Minibinder design against a NifU N-terminal domain protein

The target is the NIF system FeS cluster assembly NifU N-terminal domain-containing protein from unclassified Candidatus Hydrogenedentes.

Target sequence: MNYGSGVEKWVSKAHARKELDRVDGCFEGVNPVCGDSLRFEVKITEGRITGLRWKGYGCPPTLAAAEIITTLAEEKKITELSDITFERIFSELPNLPETSRHAVELALEVFQKAIGNILEGRHCAVTKNLGKLQ

Starting binder: REMLFAIVKGTATIELWREGDSFILYFEDDEDGRVDIESYESSDPDYIIRKLRRILRKLGDLTEEERRRVAARARRAMQ

Here is the predicted structure of the unmutated complex.
């Protein structure tokens, strides 16, 4: 399946990110059926995301979406993330097939749970079930 | 060519591509200018998975169970 040139560009852009010196919240999603894995790590300073990192493996659209989220969310206030929507992420991936919609939703879900952990006073969590892939 | 599967972990990236009847496995780890690159091309998925598993062992911070899961996922992407 050709995912379009946007996906390949975004995955390739993710290279060589330095590890965060502090992680204030994180979430790792692992789909035990298909084996895809994605983890977000978040550093917060004075209510702003001052560091956002991810690592993972799986289908390229999920990883591309994770990098798009990172670009959009870094330096934003943790209470002002409402503009980071599926549609906004999808707009960065021209020609992505509709059958790949679930991959983008997965990346957004993992990110939102990492943020939720911070808001609820939890540091990190792992779930073995990120929902069903289409 | 089309990208089938990728791994991003720290400074390392692994990409799996399909090009015609062949698969290409590309590995790059660029840690502060120390660059480690490997590339393999074959029409045999078993050859590609063997190379992937060796690269995963070289990275060093995955358990054998984790390496098996990653390799299985990559194999499914090649089908």
């Amino acid at each position: 399946m050709n995912y379009g040139s946007g996906v390949e560009k975004w995955v390739s852009k993710a290279h060589a990110r330095k590890e965060l010196d502090r992680v204030d919240g994180c979430f790792e999603g692992v789909n035990p059926v298909c084996g895809d894995s994605l983890r977000f790590e978040v550093k917060i300073t004075e209510g702003r995301i001052t560091g956002l990192r991810w690592k993972g493996y799986g289908c390229p659209p999920t990883l591309a979406a994770a990098e798009i989220i990172t670009t959009l969310a870094e330096e934003k206030k943790i209470t002002e993330l409402s503009d980071i929507t599926f549609e906004r992420i999808f707009s960065e991936l021209p020609n992505l097939p509709e059958t790949s919609r679930h991959a983008v939703e997965l990346a957004l879900e993992v990110f939102q749970k990492a943020i939720g952990n911070i808001l609820e006073g939890r540091h990190c969590a792992v779930t073995k079930n990120l929902g069903k892939l289409q | 060519r089309e990208m089938l599967f990728a791994i991003v972990k720290g400074t390392a990236t692994i990409e799996l591509w399909r090009e015609g009847d062949s698969f290409i496995l590309y590995f790059e780890d660029d840690e502060d200018g120390r660059v480690d690159i490997e590339s393999y091309e074959s029409s045999d998925p078993d050859y590609i998975i063997r190379k992937l598993r060796r690269i995963l062992r070289k990275l060093g911070d995955l358990t054998e169970e984790e390496r098996r899961r990653v390799a299985a996922r990559a194999r499914r992407a090649m089908q």

All structures and effects on binding below are predictions, and none has been measured.

Round 1 makes the binder edits Glu2Thr + Lys51Gln. Glu2, in the first strand, rests against target Met1 and hydrogen-bonds to its backbone, while Lys51, in the first helix, has no lasting target partner. Predicted binding is essentially unchanged, and the starting design remains the incumbent. Thr2 keeps the contact without the hydrogen bond, which therefore seems dispensable, and Gln51 stays uninvolved.

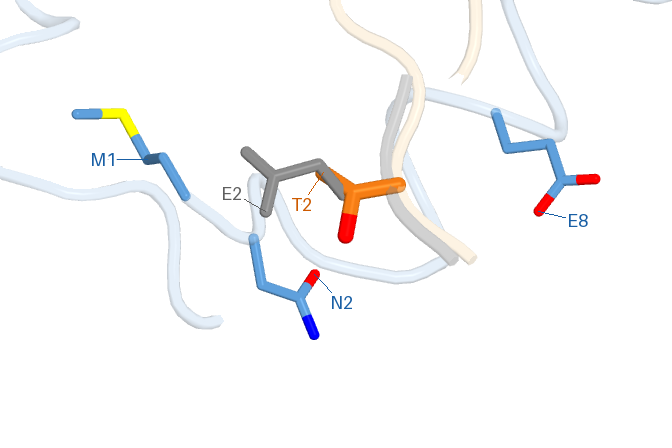
Glu2Thr near target Met1, Asn2 and Glu8, with the old side chain gray, the new one orange and target residues blue. Only one of the repeated predictions is pictured each time, with dashes for its possible hydrogen bonds; only those that persist from model to model count as bonds in the text.

Round 2 tries Glu2Asp + Phe5Leu. Glu2 touches target Met1, and Phe5, in the same strand, lies against target Tyr57 and Gly58. The pair is predicted to impair binding and is dropped. The variant cannot be placed reliably. Leucine may cover that surface less well than a flat ring, though the shorter Asp2 could also contribute.

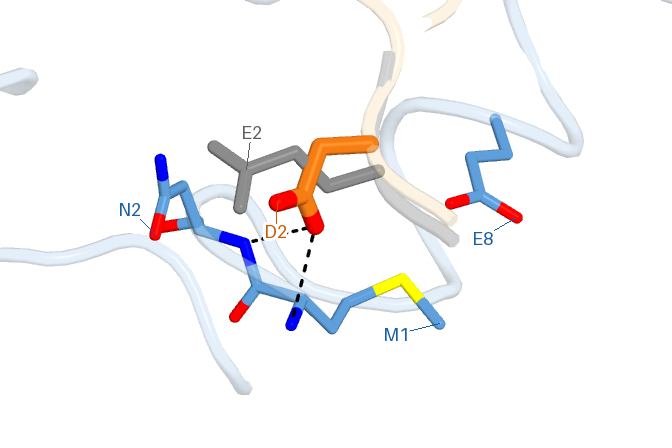
Glu2Asp near target Met1, Asn2 and Glu8.

Round 3 tests Met3Leu + Ile7Asn in the first strand. Met3 nestles among target Glu8, Val11 and Pro60, and Ile7 touches target Tyr57. The variant underperforms badly in silico and is discarded. Its position on the target is uncertain. Branched leucine may fit poorly where flexible methionine sat, or polar asparagine may be a poor partner for the tyrosine ring.

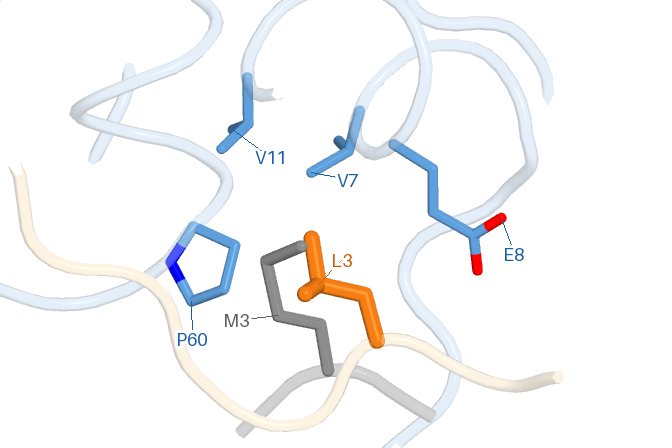
Met3Leu beside target Val7, Glu8, Val11 and Pro60.

Round 4 brings Ala6Thr + Glu28Lys. Ala6 makes a backbone hydrogen bond with target Gly58, and Glu28, in the third strand, grazes target His15. The calculation strongly disfavors the pair, so the incumbent stands. No dependable binding mode emerges. A larger side chain at position 6 might crowd the backbone pairing, but the charge reversal at 28 cannot be excluded.

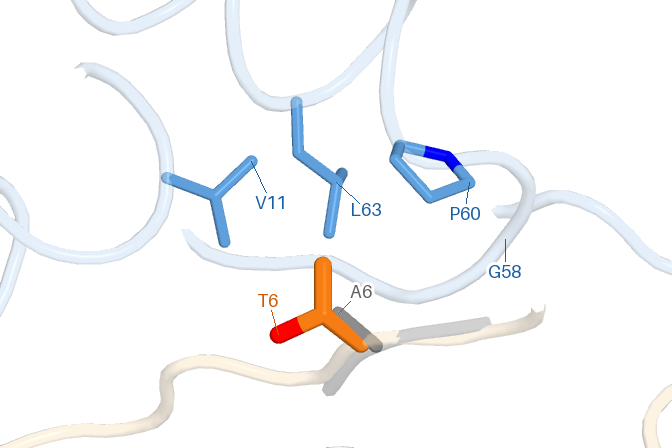
Ala6Thr, laid onto the earlier design's pose, near target Val11, Gly58, Pro60 and Leu63.

Round 5 combines Glu2Thr + Val8Tyr. Glu2 touches target Met1, while Val8 sits against target Ala14 and Trp54 and pairs its backbone with target Gly56. The variant is expected to be a weaker binder and is set aside. Its docking is unresolved. Since Thr2 was tolerated in round 1, the likelier cause is a tyrosine too large for valine's space.

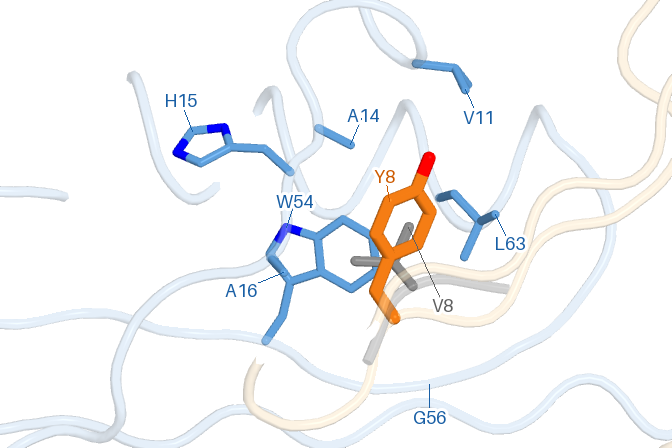
Val8Tyr among target residues including Ala14, Trp54 and Gly56.

Round 6 introduces Thr13Ile + Val70Ile. Thr13, in the second strand, touches and hydrogen-bonds to target His15, and Val70, in the second helix, meets target Tyr57. The modelled interface improves greatly, and this becomes the incumbent. Ile13 gives up the hydrogen bond but touches both target Val11 and His15, while Ile70 stays on Tyr57. Both edits probably bury more nonpolar surface, although their shares cannot be separated.

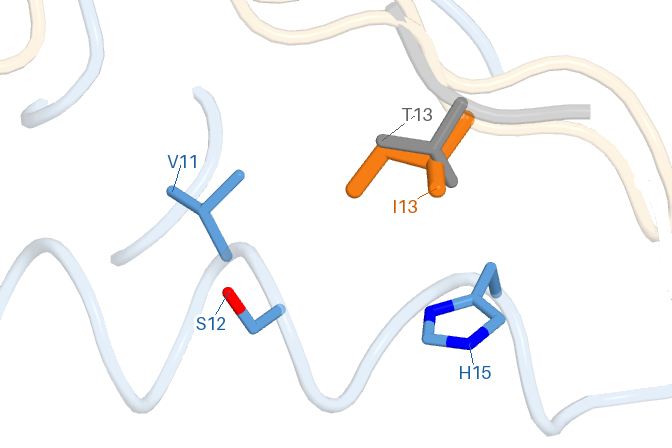
Thr13Ile beside target Val11, Ser12 and His15.

Round 7 applies Ile7Met + Trp17Phe. Ile7 lies against target Tyr57, and Trp17, in the second strand, against target Glu8. The variant outperforms the incumbent in silico and replaces it. Both new residues keep the same partners, and binder Arg1 gains a salt bridge to Glu8. The smaller ring may let this end settle better, or methionine may mold more closely to the tyrosine.

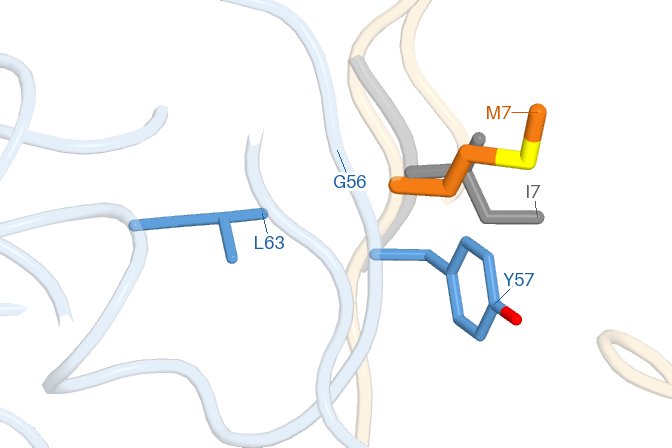
Ile7Met near target Gly56, Tyr57 and Leu63.

Round 8 makes Leu4Thr + Glu28His. Leu4, in the first strand, only brushes target Gly58 and Pro60, while Glu28 by now hydrogen-bonds to target His15. The pair is favored by the calculation, and both edits are carried forward. Thr4 remains marginal, His28 keeps the hydrogen bond, and binder Thr11 gains contact with target Lys18. A small shift in seating is plausible, but the edited residues' own contacts do not explain the gain.

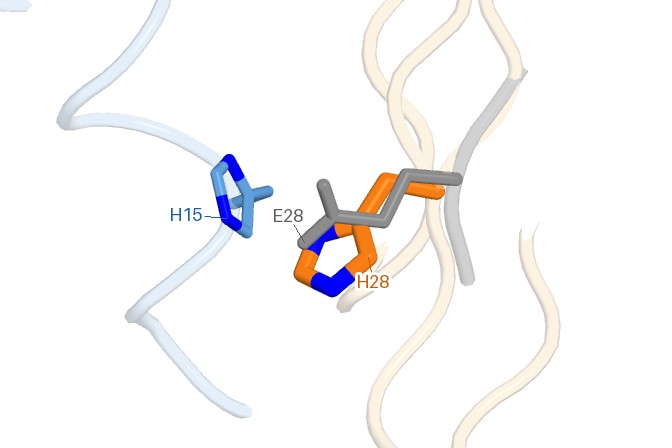
Glu28His beside target His15.

Round 9 tests Ile13Tyr + Ile70Leu. Ile13 spans target Val11 and His15, and Ile70 touches target Tyr57. The modelled interface deteriorates sharply, and both isoleucines stay. Leu70 still meets Tyr57, but Tyr13 reaches only His15. Binder Glu15 switches its hydrogen bond from target Ser12 to His15, while binder Val8 and Thr11 lose target Ala14 and Lys18, respectively. The bulky ring may push this region out of place.

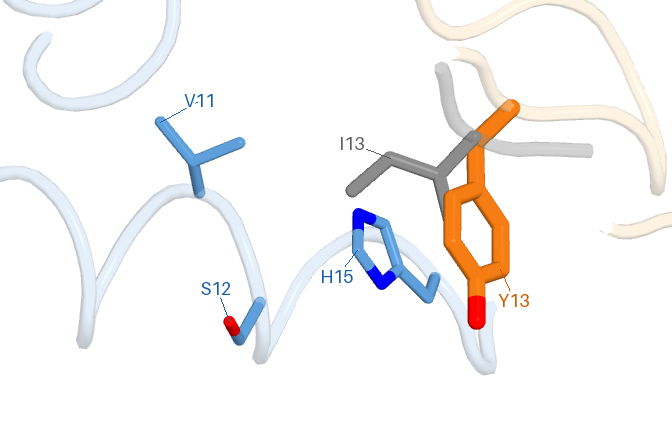
Ile13Tyr beside target Val11, Ser12 and His15.

Round 10 tries Arg1Asn + Ile13Thr. Arg1, at the binder's tip, forms the salt bridge with target Glu8, and Ile13 covers target Val11 and His15. The variant is expected to bind more weakly and is not kept. Asn1 has only faint contact with Glu8, as does Thr13 with His15. The loss of Val11 fits the idea that position 13 needs a nonpolar side chain of isoleucine's size, though the salt bridge disappears too.

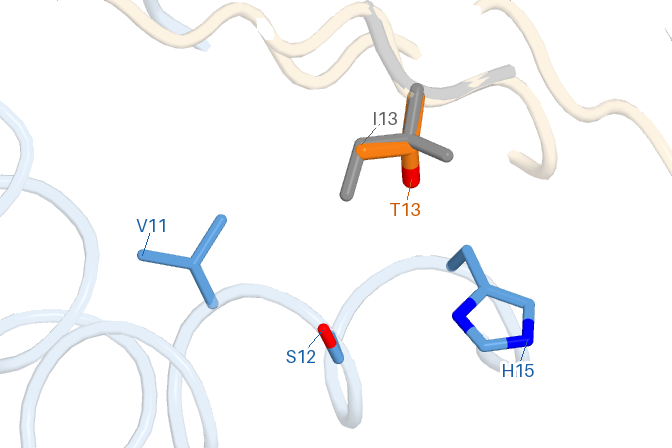
Ile13Thr beside target Val11, Ser12 and His15.

Round 11 edits two loops with Gly10Gln + Asp32Ile. Gly10 skims target Ala14, His15, Arg17 and Glu19, and Asp32 forms a salt bridge with target Lys18. This is predicted to impair binding, so the incumbent holds. Gln10 touches and hydrogen-bonds to Glu19, but Ile32 finds no partner, and binder Thr11 also leaves Lys18. The new bond apparently cannot offset releasing that lysine or losing glycine's flexibility.

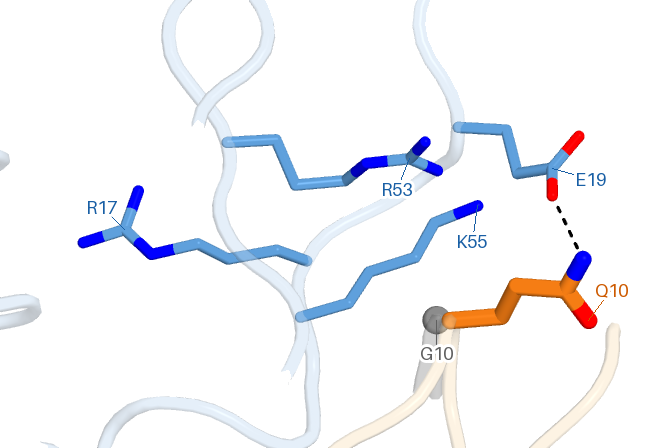
Gly10Gln near target Arg17, Glu19, Arg53 and Lys55.

Round 12 introduces Ala6Lys + Met7Pro. Ala6 pairs its backbone with target Gly58, and Met7 touches target Tyr57. The variant is heavily disfavored by the calculation and is dropped. No trustworthy placement is found. Proline lacks an amide hydrogen and tends to distort strands, and a long lysine may not fit, so either could disrupt the pairing.

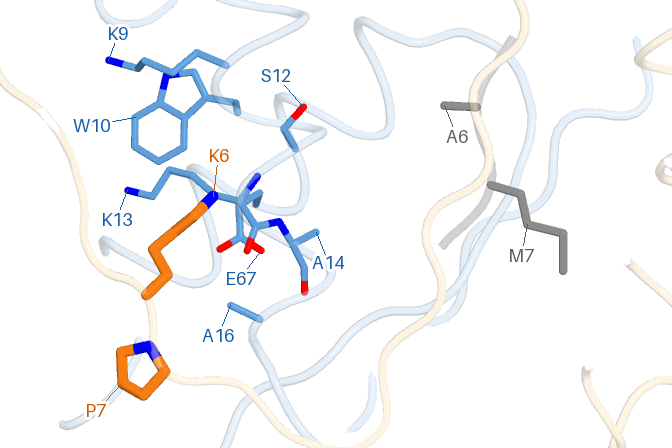
Ala6Lys + Met7Pro, laid onto the earlier design's pose, with target residues including Trp10, Lys13, Ala14 and Glu67.

Round 13 brings Val8Thr + His28Tyr. Val8 contacts target Ala14, Trp54 and Gly56, and His28 hydrogen-bonds to target His15. A much weaker binder is expected, and neither edit is kept. The binding mode is unclear. Threonine has valine's shape but would put a hydroxyl in a nonpolar spot, while tyrosine may be too long to preserve the bond at 28.

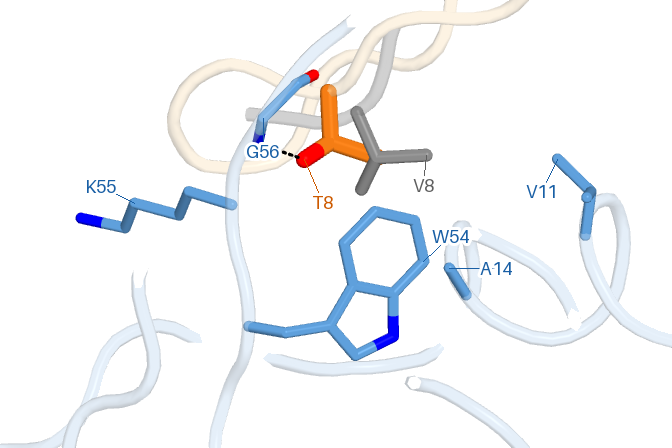
Val8Thr among target Val11, Ala14, Trp54, Lys55 and Gly56.

Round 14 combines Gly10Arg + Glu15Asp. Gly10 skims the target around Arg17 and Glu19, and Glu15, in the second strand, hydrogen-bonds to target Ser12. The modelled interface deteriorates markedly, leaving the incumbent in place. Arg10 only grazes target Glu19 and Lys55, and Asp15 only target His15. Binder Met3, Val8 and Thr11 lose their respective contacts with target Glu8, Ala14 and Lys18. Aspartate is probably too short for Ser12, and replacing glycine may strain the loop.

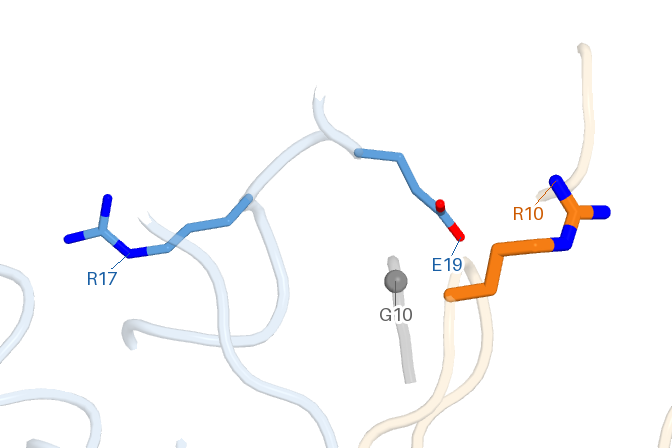
Gly10Arg near target Arg17 and Glu19.

Round 15 tests Arg1Lys + Ala12Val. Arg1 pairs with target Glu8, and Ala12, in the second strand, lightly touches target His15. The calculation finds little difference, and the incumbent is retained. Lys1 has no regular partner, Val12 stays peripheral, and binder Lys9 gains contact with target Lys55. The salt bridge may be worth little, which points toward Ile13Thr as the trouble in round 10.

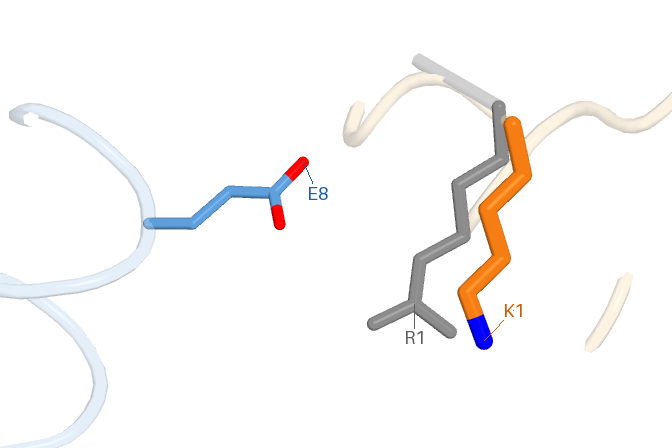
Arg1Lys near target Glu8.

Round 16 applies Arg1Ser + Phe17Tyr. Both old residues meet target Glu8, Arg1 through its charge and Phe17 through its ring. The variant performs about equally in silico and is not adopted. Ser1 leaves the interface and Tyr17 only brushes Glu8, again suggesting that the salt bridge is optional.

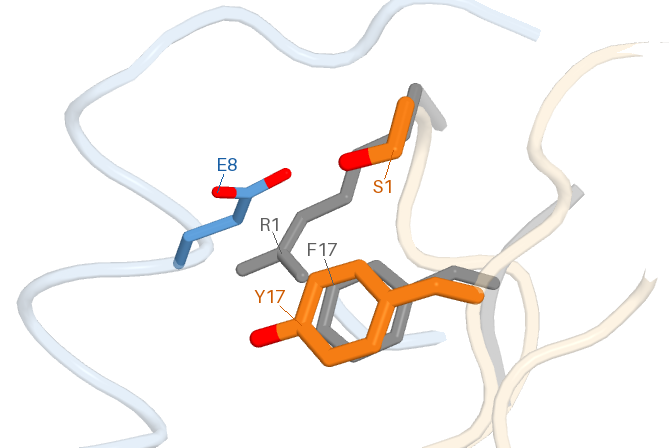
Phe17Tyr + Arg1Ser near target Glu8.

Round 17 makes Phe17Trp + Arg73Ile. Phe17 touches target Glu8. Arg73, in the second helix, lies over target Gly35, Tyr57 and Gly58, hydrogen-bonds to the target's Cys34 backbone and forms a salt bridge with its Asp36. The variant underperforms in silico and is discarded. Ile73 keeps only Gly35 and Tyr57. Trp17 still meets Glu8, but binder Arg1 loses that residue and binder Glu2 loses target Asn2. Removing arginine's polar bonds is a likely cost, and the larger ring may add to it.

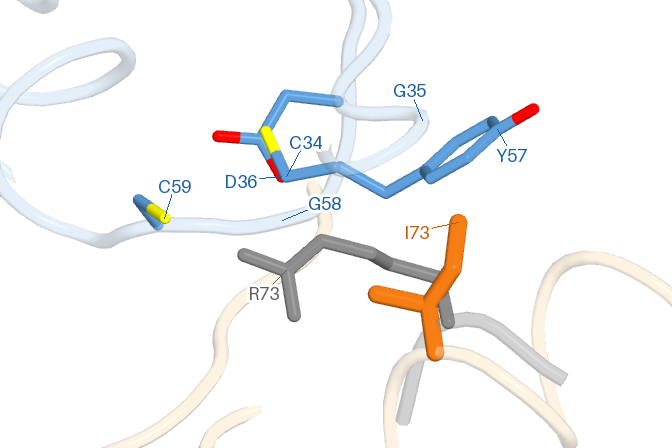
Arg73Ile among target residues including Cys34, Gly35, Asp36 and Tyr57.

Round 18 tries Phe5Leu + Phe17Trp. Phe5 covers target Tyr57 and Gly58, and Phe17 touches target Glu8. The pair is predicted to impair binding severely and is dropped. Leu5 keeps Gly58 but loses Tyr57, while Trp17 stays on Glu8. Binder Arg73 gains contact with target Asp36 but loses its bond to target Cys34, and the binder's Arg1 and Thr11 contacts vanish. The ring at position 5 may help seat the wider interface, although Trp17 could share the blame.

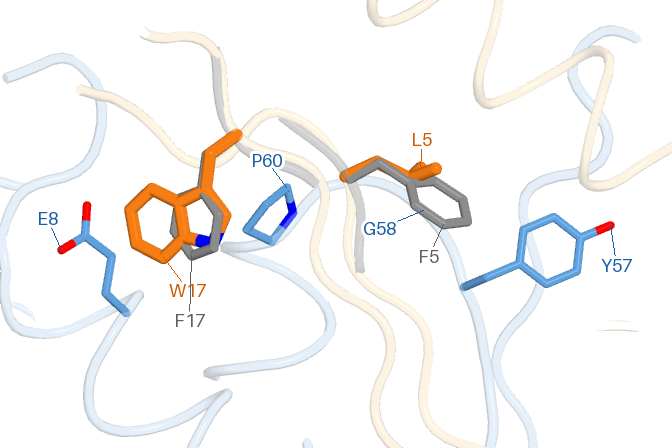
Phe5Leu + Phe17Trp with target Glu8, Tyr57, Gly58 and Pro60.

Round 19 combines Glu2Lys + Phe5Leu. Glu2 touches target Asn2, and Phe5 lies on target Tyr57 and Gly58. The calculation strongly disfavors the variant, and the incumbent stays. Its placement is unreliable. Leu5 has now fared poorly alongside three different edits, which implicates it, though it is never tested alone.

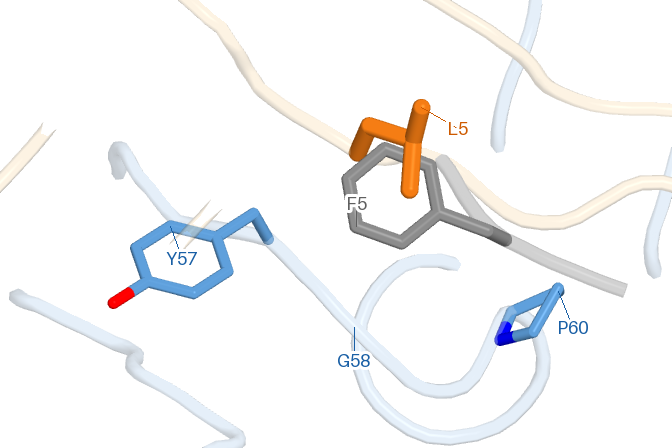
Phe5Leu, laid onto the earlier design's pose, near target Tyr57, Gly58 and Pro60.

The best design overall comes from round 8 and carries Leu4Thr + Ile7Met + Thr13Ile + Trp17Phe + Glu28His + Val70Ile. It is expected to be a much stronger binder than the start, and its interface is modelled with confidence.

Final binder: REMTFAMVKGTAIIELFREGDSFILYFHDDEDGRVDIESYESSDPDYIIRKLRRILRKLGDLTEEERRRIAARARRAMQ

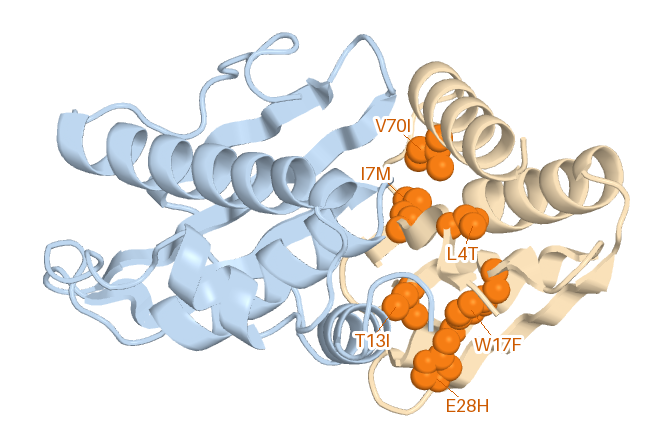
The final complex, with the target pale blue, the binder pale orange and side chains that differ from the start as orange spheres.

The predictions favor a binder whose first strand pairs with the target backbone, through binder Ala6 at target Gly58 and binder Val8 at target Gly56. Position 6 appears best kept small, and position 8 compact and nonpolar against target Ala14 and Trp54. Target Tyr57 suits a nonpolar cluster of binder Phe5, Met7 and Ile70. Target Val11 is covered by flexible Met3 and medium-sized, branched Ile13 from the binder, the latter also reaching target His15.

Around this core, the favored designs match polar groups: binder Arg73 with target Asp36 and the Cys34 backbone, binder Asp32 with target Lys18, binder Glu15 with target Ser12, and binder His28 with target His15. Binder Arg76 also bonds to the target backbone at Val33 and Cys34, but is untested. Binder position 1 seems forgiving, and position 17 accepts phenylalanine or tyrosine.

Because every edit comes paired with another, the warnings are inferences. The predictions argue against leucine at binder position 5, larger residues at 6, asparagine or proline at 7, bulky or polar residues at 8 and 13, replacing Gly10, returning to tryptophan at 17, and trading the charged side chains at 32 or 73 for nonpolar ones.